Interviewer: What is the target, and where is the site?

Designer: It is a DEAD/DEAH box helicase from Limosilactobacillus, possibly just one domain. The site combines a histidine-bearing loop with an aspartate-rich stretch and nearby hydrophobic residues.

Interviewer: The target sequence is: MYQLRDYQQETVDNIYKSIRQGHHSIMVQQPPRTGKTVIMADIARRATAKGNRIIFIVHRQEIVEQVIKTFKNNDVDMNLAQIGMVQTFTRHIDKLKPPAIIFVDEAHHALAETYRRILDGFPKAYKLLFTATPYRLNGKGFTDVADDLITGKSVPWLIKHSFLAPVDYYAPSQIDISKLRTKSTGDFSCLLYTS

The starting binder, a nanobody, is: QVQLQESGGGLVQPGGSLRLSCAASGRIFGAIRMSWFRQAPGKEREFVATARVRNGDTFYADSVQGRFTVSRDNAKNTVYLQMNSLKPEDTAVYYCAILIFRPDGQLEYYWGQGTQVTVSS

The two are predicted to dock like this:
Amino acid sequence: MYQLRDYQQETVDNIYKSIRQGHHSIMVQQPPRTGKTVIMADIARRATAKGNRIIFIVHRQEIVEQVIKTFKNNDVDMNLAQIGMVQTFTRHIDKLKPPAIIFVDEAHHALAETYRRILDGFPKAYKLLFTATPYRLNGKGFTDVADDLITGKSVPWLIKHSFLAPVDYYAPSQIDISKLRTKSTGDFSCLLYTS
Amino acid sequence: QVQLQESGGGLVQPGGSLRLSCAASGRIFGAIRMSWFRQAPGKEREFVATARVRNGDTFYADSVQGRFTVSRDNAKNTVYLQMNSLKPEDTAVYYCAILIFRPDGQLEYYWGQGTQVTVSS
């Protein structure tokens, strides 16, 4: 079972604070490789320990297997977890058991009709929408799917505190020319979307 | 430039009913939800109920579930709170709030002045 780092625990605490303020659909933005799945596993463990069902929606099959492994390693009650691809859930939405929480990884997909069907099909469920993609958070689609935004620690902060290596996430050209002059960094920003 | 006007508060006997109204005006583009919060003396402000602007979905605090009903009139940008089966512990200042997604990407609550609800024999 993974132990949460302090910044991950802060994210969990902020999610629960948002829920206490009456938010039901929360966008959580964090850079890739910051342990988003471990945060979701901690929440899922606590929810399933109380007998609550969860759904975890992914866009790609290889992510399903990673999530299952992480959830098992974090003591999630897998009898209460429905983890799968969005297309599978959409085809059989009438057979899904109602969850208390729906997790969406790569939440920039949450605007797609197939995701919206599942999310709107369980209006009582809390929606936790995890993404590394800040671009879509400023777009029109955000207000369609979310009613809060929780932003994790910045990439510079994570480098400063040794949670990320500097080579892992700099974009090659846009705003970081001065940083490239002072740091040995690679073009990591394209990889932030795939974890 | 968001203005919220609450009305409908007052004194009521236990078991009674009140209906609160809140009209929103001004620059409400990007509104996500219209909500009711309350604050009793000596306590923190707490969530009561909300109606989501996009689709009208409603959510309630456990303490009011089944007794309170929130609804919205889209044409008037007005949210209502029907409070039934009122109890002394429902005594509070009730605040209307609107959550707006600003163009700069920040979420912001705008608050009304509040209306007093007192449940007393």

Designer: Numbering is sequential along each chain, with no antibody scheme. All structures and changes in binding here come from computation rather than measurement.

Interviewer: Each candidate faces the best design so far, the reference. What happens with binder mutations Arg33 to Val and Arg52 to Glu?

Designer: Computed binding goes down sharply. Both arginines, in CDR1 and CDR2 respectively, form salt bridges with target Asp147 and hydrogen bonds to the target backbone. The candidate has no reliable pose. Putting an acid near that aspartate probably hurts, though the two effects cannot be separated.

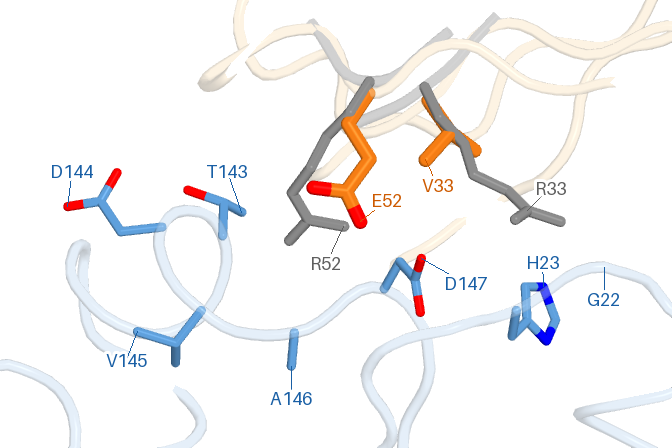
Arg33 to Val and Arg52 to Glu are overlaid on the earlier pose, with old side chains gray, new ones orange, and target residues, including Gly22 and Asp147, blue. Dashes in these pictures mark polar contacts in a single prediction; only those that persist from model to model count as bonds in the text.

Interviewer: And Phe101 to Trp, in CDR3?

Designer: That takes computed binding down. Phenylalanine lies against target Leu137, Asn138 and Thr143, whereas tryptophan keeps only Thr143. Binder Leu107 also loses target Phe142, though binder Phe37 picks up target Gln21. The larger ring seems to fit this patch less well.

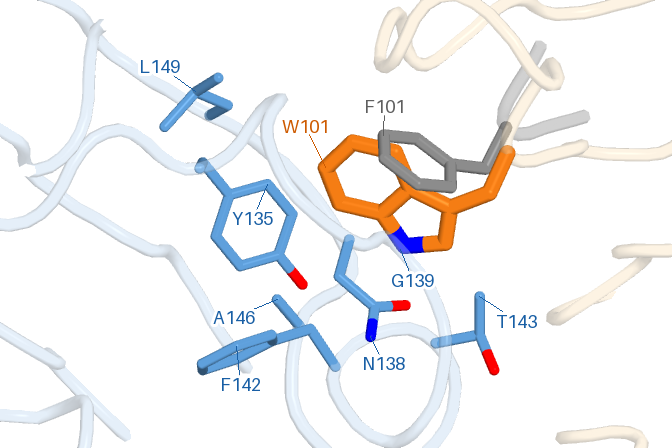
Phe101 to Trp is shown near target Asn138, Phe142 and Thr143.

Interviewer: What about Gly105 to Lys with Tyr109 to Thr?

Designer: Computed binding falls a long way. In the reference's CDR3, Gly105 only grazes target Asn138, while Tyr109 hydrogen-bonds to target His23. Threonine may be too short to reach the histidine, but there is no dependable pose to check.

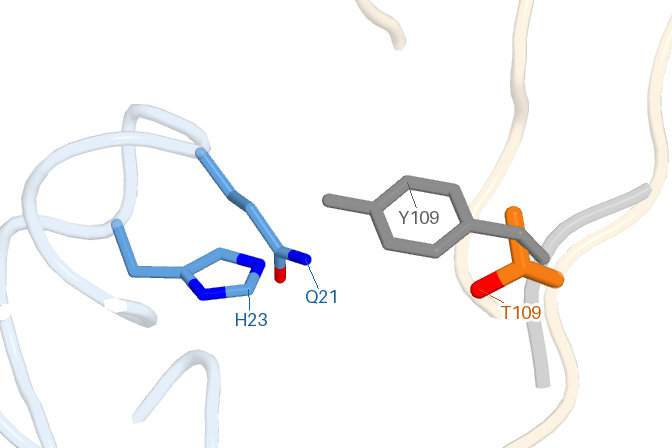
Tyr109 to Thr is overlaid on the earlier pose beside target Gln21 and His23.

Interviewer: How does Phe59 to His fare, in CDR2?

Designer: It sends computed binding steeply down. The phenyl ring rests against target His24, and with histidine the binder's placement becomes uncertain. A smaller, more polar ring probably offers too little packing surface.

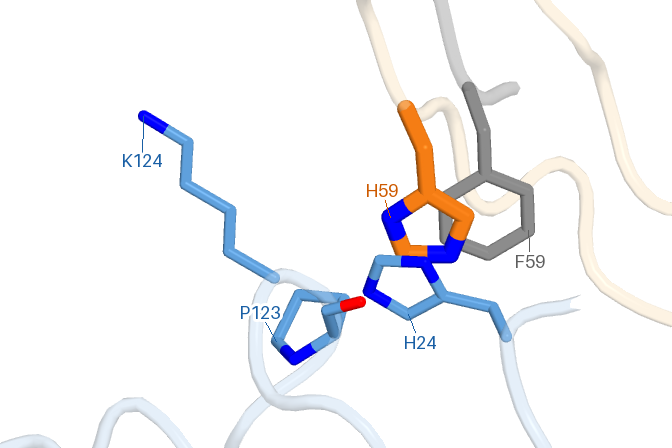
Phe59 to His appears with target His24, Pro123 and Lys124.

Interviewer: Ile32 to Gln, together with Arg54 to Lys?

Designer: There is a large drop in computed binding. Ile32, in CDR1, touches target Thr143 and Asp147. Arg54, in CDR2, pairs with target Asp120 and hydrogen-bonds to the backbone of target Asp144. No trustworthy pose emerges, and either the added polarity or the shorter reach could be responsible.

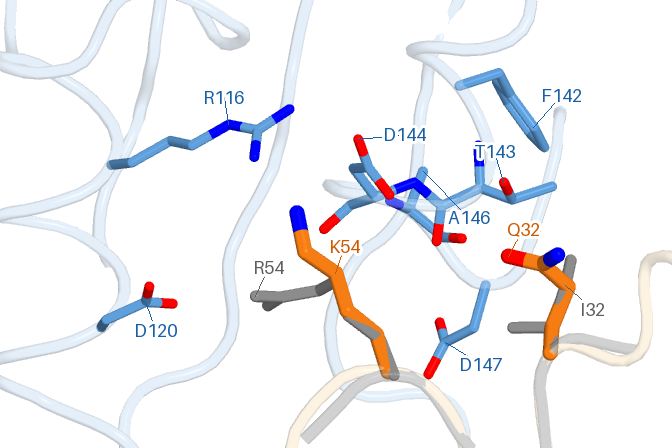
Ile32 to Gln and Arg54 to Lys are overlaid on the earlier pose near target Asp120, Thr143 and Asp144.

Interviewer: What does Phe59 to Trp do?

Designer: Computed binding goes up, and this becomes the reference. Tryptophan keeps the packing against target His24 and adds hydrogen bonds to it and to the backbone of target Pro123. A broad ring with a hydrogen-bond donor appears to suit this spot, even though binder Arg52 loses its salt bridge to target Asp147.

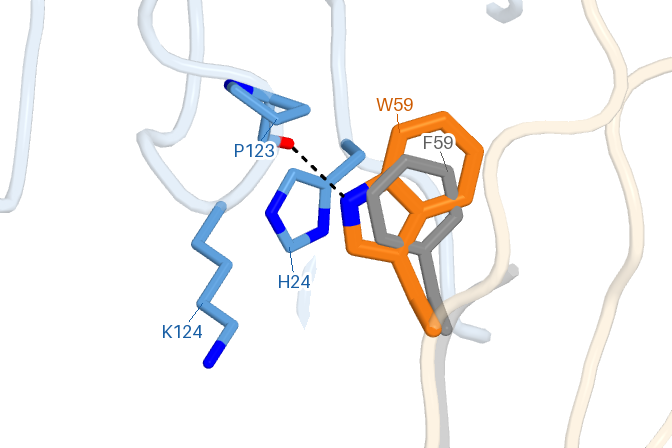
Phe59 to Trp is shown beside target His24, Pro123 and Lys124.

Interviewer: And Arg54 to Lys by itself?

Designer: Computed binding goes down. Lysine makes a salt bridge with target Asp144, but gives up that residue's backbone and the bridge to target Asp120. Binder Ile32 also loses target Asp147, while binder Arg52 regains it. Arginine's longer, forked side chain probably spans Asp120 and Asp144 in a way that charge alone cannot replace.

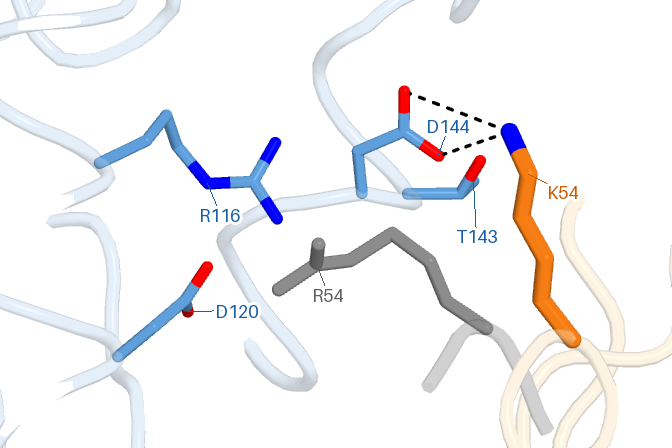
Arg54 to Lys appears among target Arg116, Asp120 and Asp144.

Interviewer: What about Arg54 to Gln with Phe101 to Tyr?

Designer: The pair drives computed binding far down, leaving no credible pose. Glutamine lacks the charge that paired with target Asp120, and tyrosine brings a hydroxyl to where phenylalanine met target Leu137, Gly139, Phe142 and Thr143. Either could be costly.

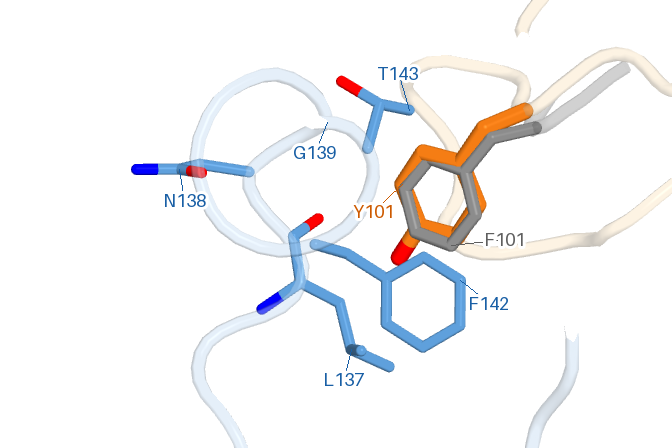
Phe101 to Tyr is overlaid on the earlier pose near target Leu137, Phe142 and Thr143.

Interviewer: Gly105 to Lys, this time with Tyr109 to Ser?

Designer: Computed binding again drops heavily. Binder Gly105 merely brushes target Leu137, but Tyr109 both packs against and hydrogen-bonds to target His23. Serine is unlikely to do both jobs. Still, the pose is unresolved, and the lysine may share the blame.

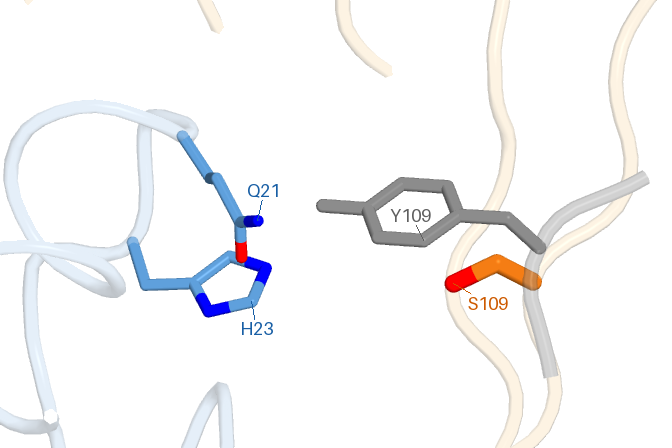
Tyr109 to Ser is shown with target Gln21 and His23.

Interviewer: How about Arg52 to Thr?

Designer: That alone brings computed binding down sharply, with no convincing placement. In this reference, Arg52 hydrogen-bonds to the backbone of target Ala146. That bond hardly explains so large a loss, so its positive charge near the target's aspartates may also matter.

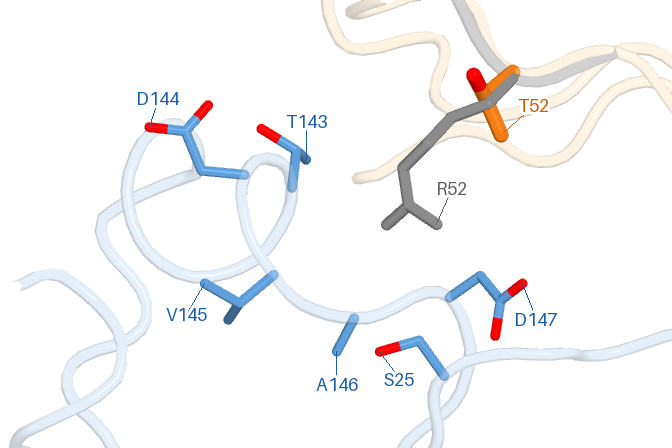
Arg52 to Thr is overlaid on the earlier pose near target Thr143, Ala146 and Asp147.

Interviewer: What comes of Leu99 to Glu plus Phe101 to Trp, both in CDR3?

Designer: Computed binding holds about level, so the reference stays. Position 99 trades packing against target Asp147 for a hydrogen bond to target His23. The binder shifts, and Trp101 lies against target Thr143, Asp147, Asp148 and Leu149. Binder Arg33 and Arg54 lose salt bridges while Arg52 regains one, so gains and losses may cancel.

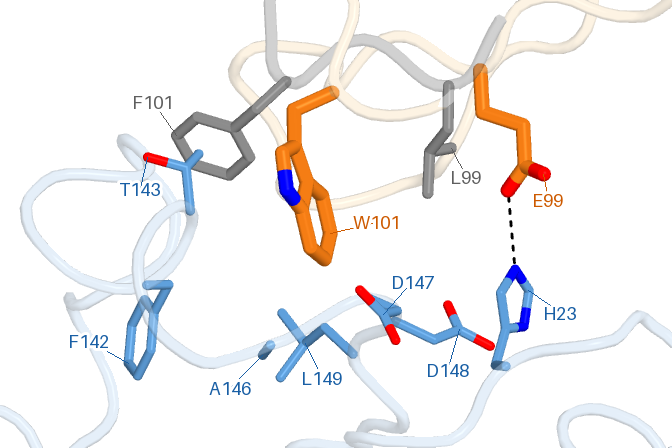
Leu99 to Glu and Phe101 to Trp appear with target His23, Asp147 and Leu149.

Interviewer: And Leu99 to Arg plus Phe101 to Leu?

Designer: This pair moves computed binding up, and both are carried forward. Where leucine simply touched target Asp147, Arg99 hydrogen-bonds to its backbone and forms a salt bridge with target Asp148. Leu101 retains target Leu137, Phe142 and Thr143, and binder Arg52 recovers its bridge to Asp147. Better charge matching is a plausible cause, though neither mutation is isolated.

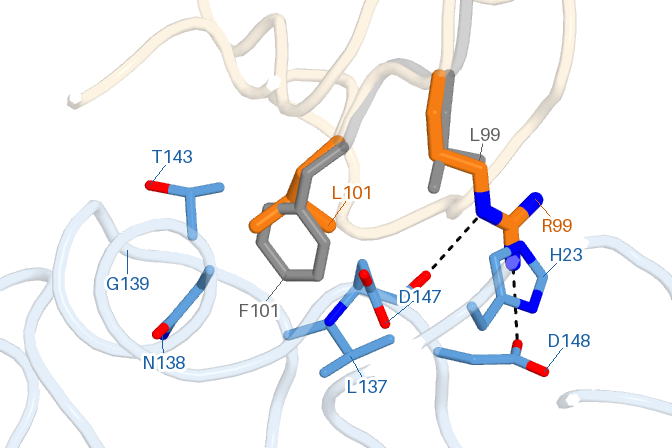
Leu99 to Arg and Phe101 to Leu are shown near target Leu137, Asp147 and Asp148.

Interviewer: What about Leu101 to Asn with Tyr109 to Leu?

Designer: Computed binding plunges, and the pose cannot be trusted. Asparagine puts a polar amide where leucine met target Leu137 and Phe142, while Leu109 lacks tyrosine's hydroxyl for bonding to target His23. Each seems mismatched to its surroundings.

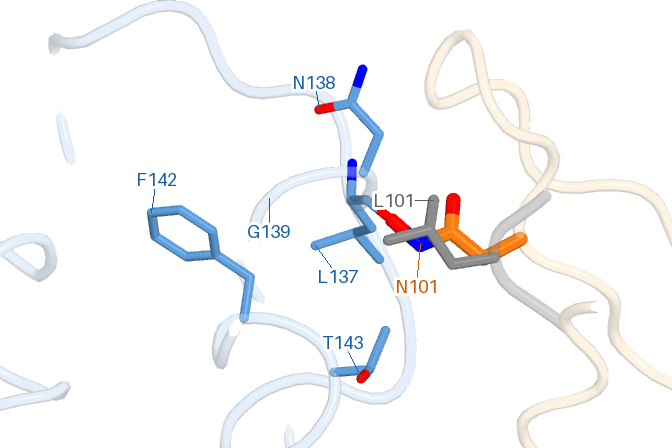
Leu101 to Asn appears beside target Leu137, Phe142 and Thr143.

Interviewer: Arg33 to Leu, along with Gln106 to Lys?

Designer: Up goes computed binding, making this the reference. Leu33 still rests on target Asp147, but gives up arginine's salt bridge and its contacts with target Gly22 and His23. Binder Trp59 now bonds to the backbone of target Gly22 instead of Pro123, and binder Arg99 reaches His23, so leucine may be making room for neighbours. Position 106, in CDR3, has no lasting target contact before or after, but its contribution cannot be excluded.

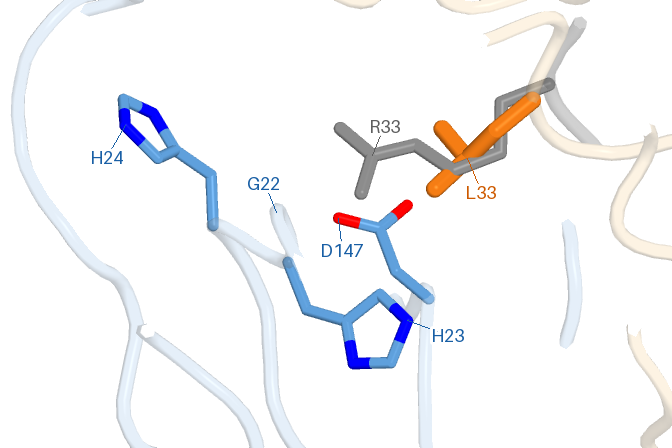
Arg33 to Leu is shown with target Gly22, His23 and Asp147.

Interviewer: How do Trp59 to Tyr and Arg99 to Asn fare?

Designer: Together they pull computed binding down. Tryptophan covers target Gly22, His23 and His24, whereas tyrosine touches only His24. Asn99 keeps the backbone bond to target Asp147 but loses target His23 and Asp148, and the binder moves. Both smaller side chains appear to span less of the site.

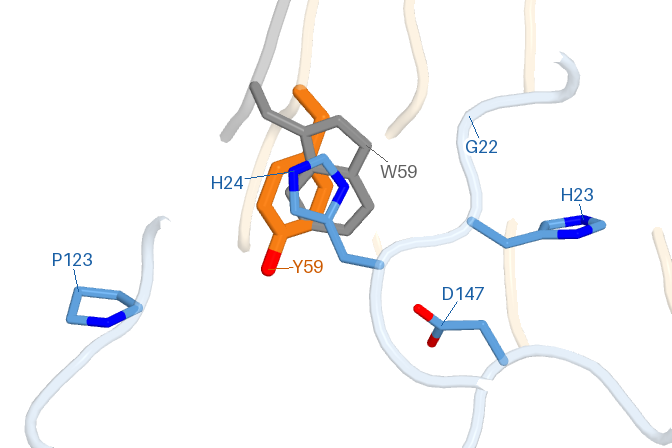
Trp59 to Tyr appears near target Gly22, His23 and His24.

Interviewer: And Leu101 to Phe with Gly105 to Arg?

Designer: Computed binding is essentially unchanged, and neither is kept. Phe101 holds target Thr143 and exchanges target Leu137 for Gly139 and Phe142. Unlike glycine, Arg105 bonds to the backbone of Leu137 and touches target Leu180. The contacts do not explain why these additions bring no gain.

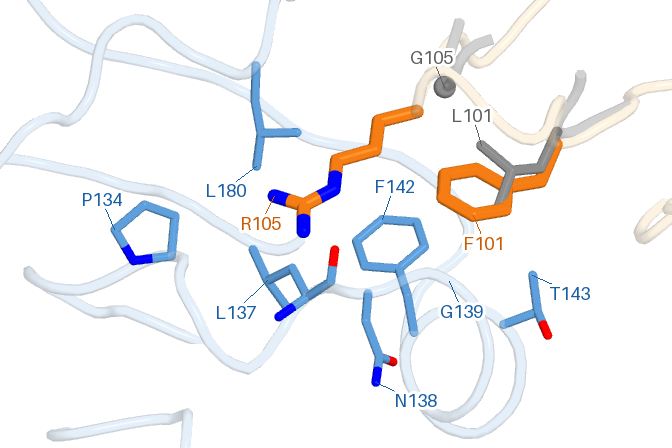
Leu101 to Phe and Gly105 to Arg are shown near target Leu137, Phe142 and Leu180, with the old binder overlaid on the new pose.

Interviewer: What happens with Leu33 to Ser and Arg99 to Lys?

Designer: Computed binding goes down a great deal. Serine loses leucine's hold on target Asp147. Lys99 keeps target His23 but engages neither Asp147 nor Asp148. Binder Tyr109 also loses its bond to His23, and binder Asp57 ends up near the like charge of target Asp120. A looser grip on the acidic stretch probably contributes.

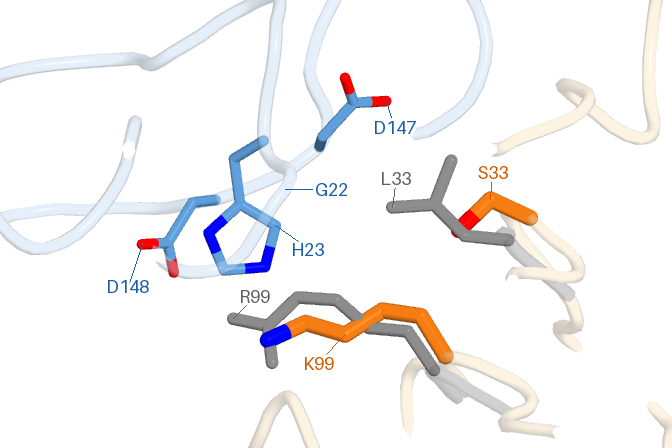
Leu33 to Ser and Arg99 to Lys appear with target His23, Asp147 and Asp148.

Interviewer: Arg54 to Lys, combined with Leu107 to Tyr?

Designer: Computed binding stays about the same, and the reference stands. Lys54 again swaps target Asp120 for a salt bridge with Asp144. In CDR3, Leu107 touched target Phe142 and Asp148, whereas tyrosine lies along target Ala146 through Leu149 and bonds to the Ala146 backbone. Binder Arg99 loses target His23, and binder Leu101 loses target Leu137. Since Lys54 alone hurt an earlier reference, tyrosine may be compensating.

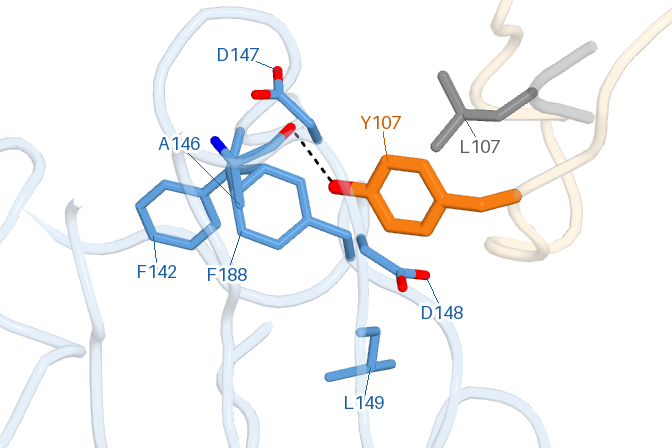
Leu107 to Tyr is shown beside target Phe142, Ala146 and Asp148.

Interviewer: Which design is best overall?

Designer: The one carrying Arg33 to Leu, Phe59 to Trp, Leu99 to Arg, Phe101 to Leu and Gln106 to Lys. Its computed binding is far above the start's, and its interface is confidently predicted.

Its sequence is: QVQLQESGGGLVQPGGSLRLSCAASGRIFGAILMSWFRQAPGKEREFVATARVRNGDTWYADSVQGRFTVSRDNAKNTVYLQMNSLKPEDTAVYYCAIRILRPDGKLEYYWGQGTQVTVSS

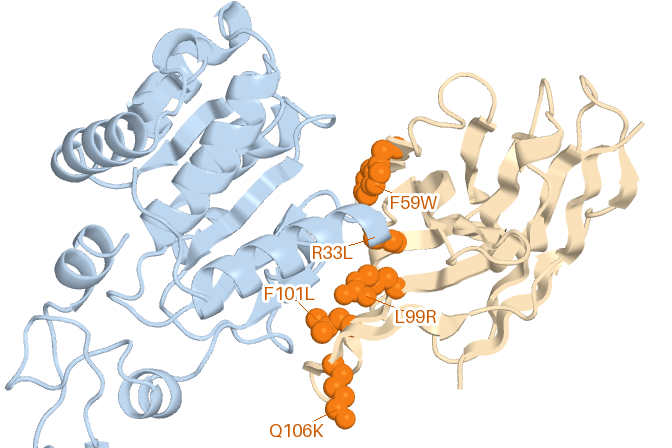
The whole final complex shows the target in pale blue and the binder in pale orange, with side chains that differ from the start as orange spheres.

Interviewer: So what does this target want from a binder?

Designer: The predictions favor arginines at binder positions 52, 54 and 99, facing target Asp147, Asp120 and Asp148 respectively. Against the target's histidine loop, they favor aromatics that also hydrogen-bond: tryptophan at binder position 59 and tyrosine at 109. Nonpolar side chains at binder positions 32, 33 and 101 supply packing, while 107 seems to accept leucine or tyrosine.

Single mutations argue against threonine at 52, lysine at 54, histidine at 59 and tryptophan at 101. Less certainly, because the evidence comes from pairs, the predictions favor keeping Tyr109 and avoiding polar replacements at 32, serine at 33 and asparagine at 101.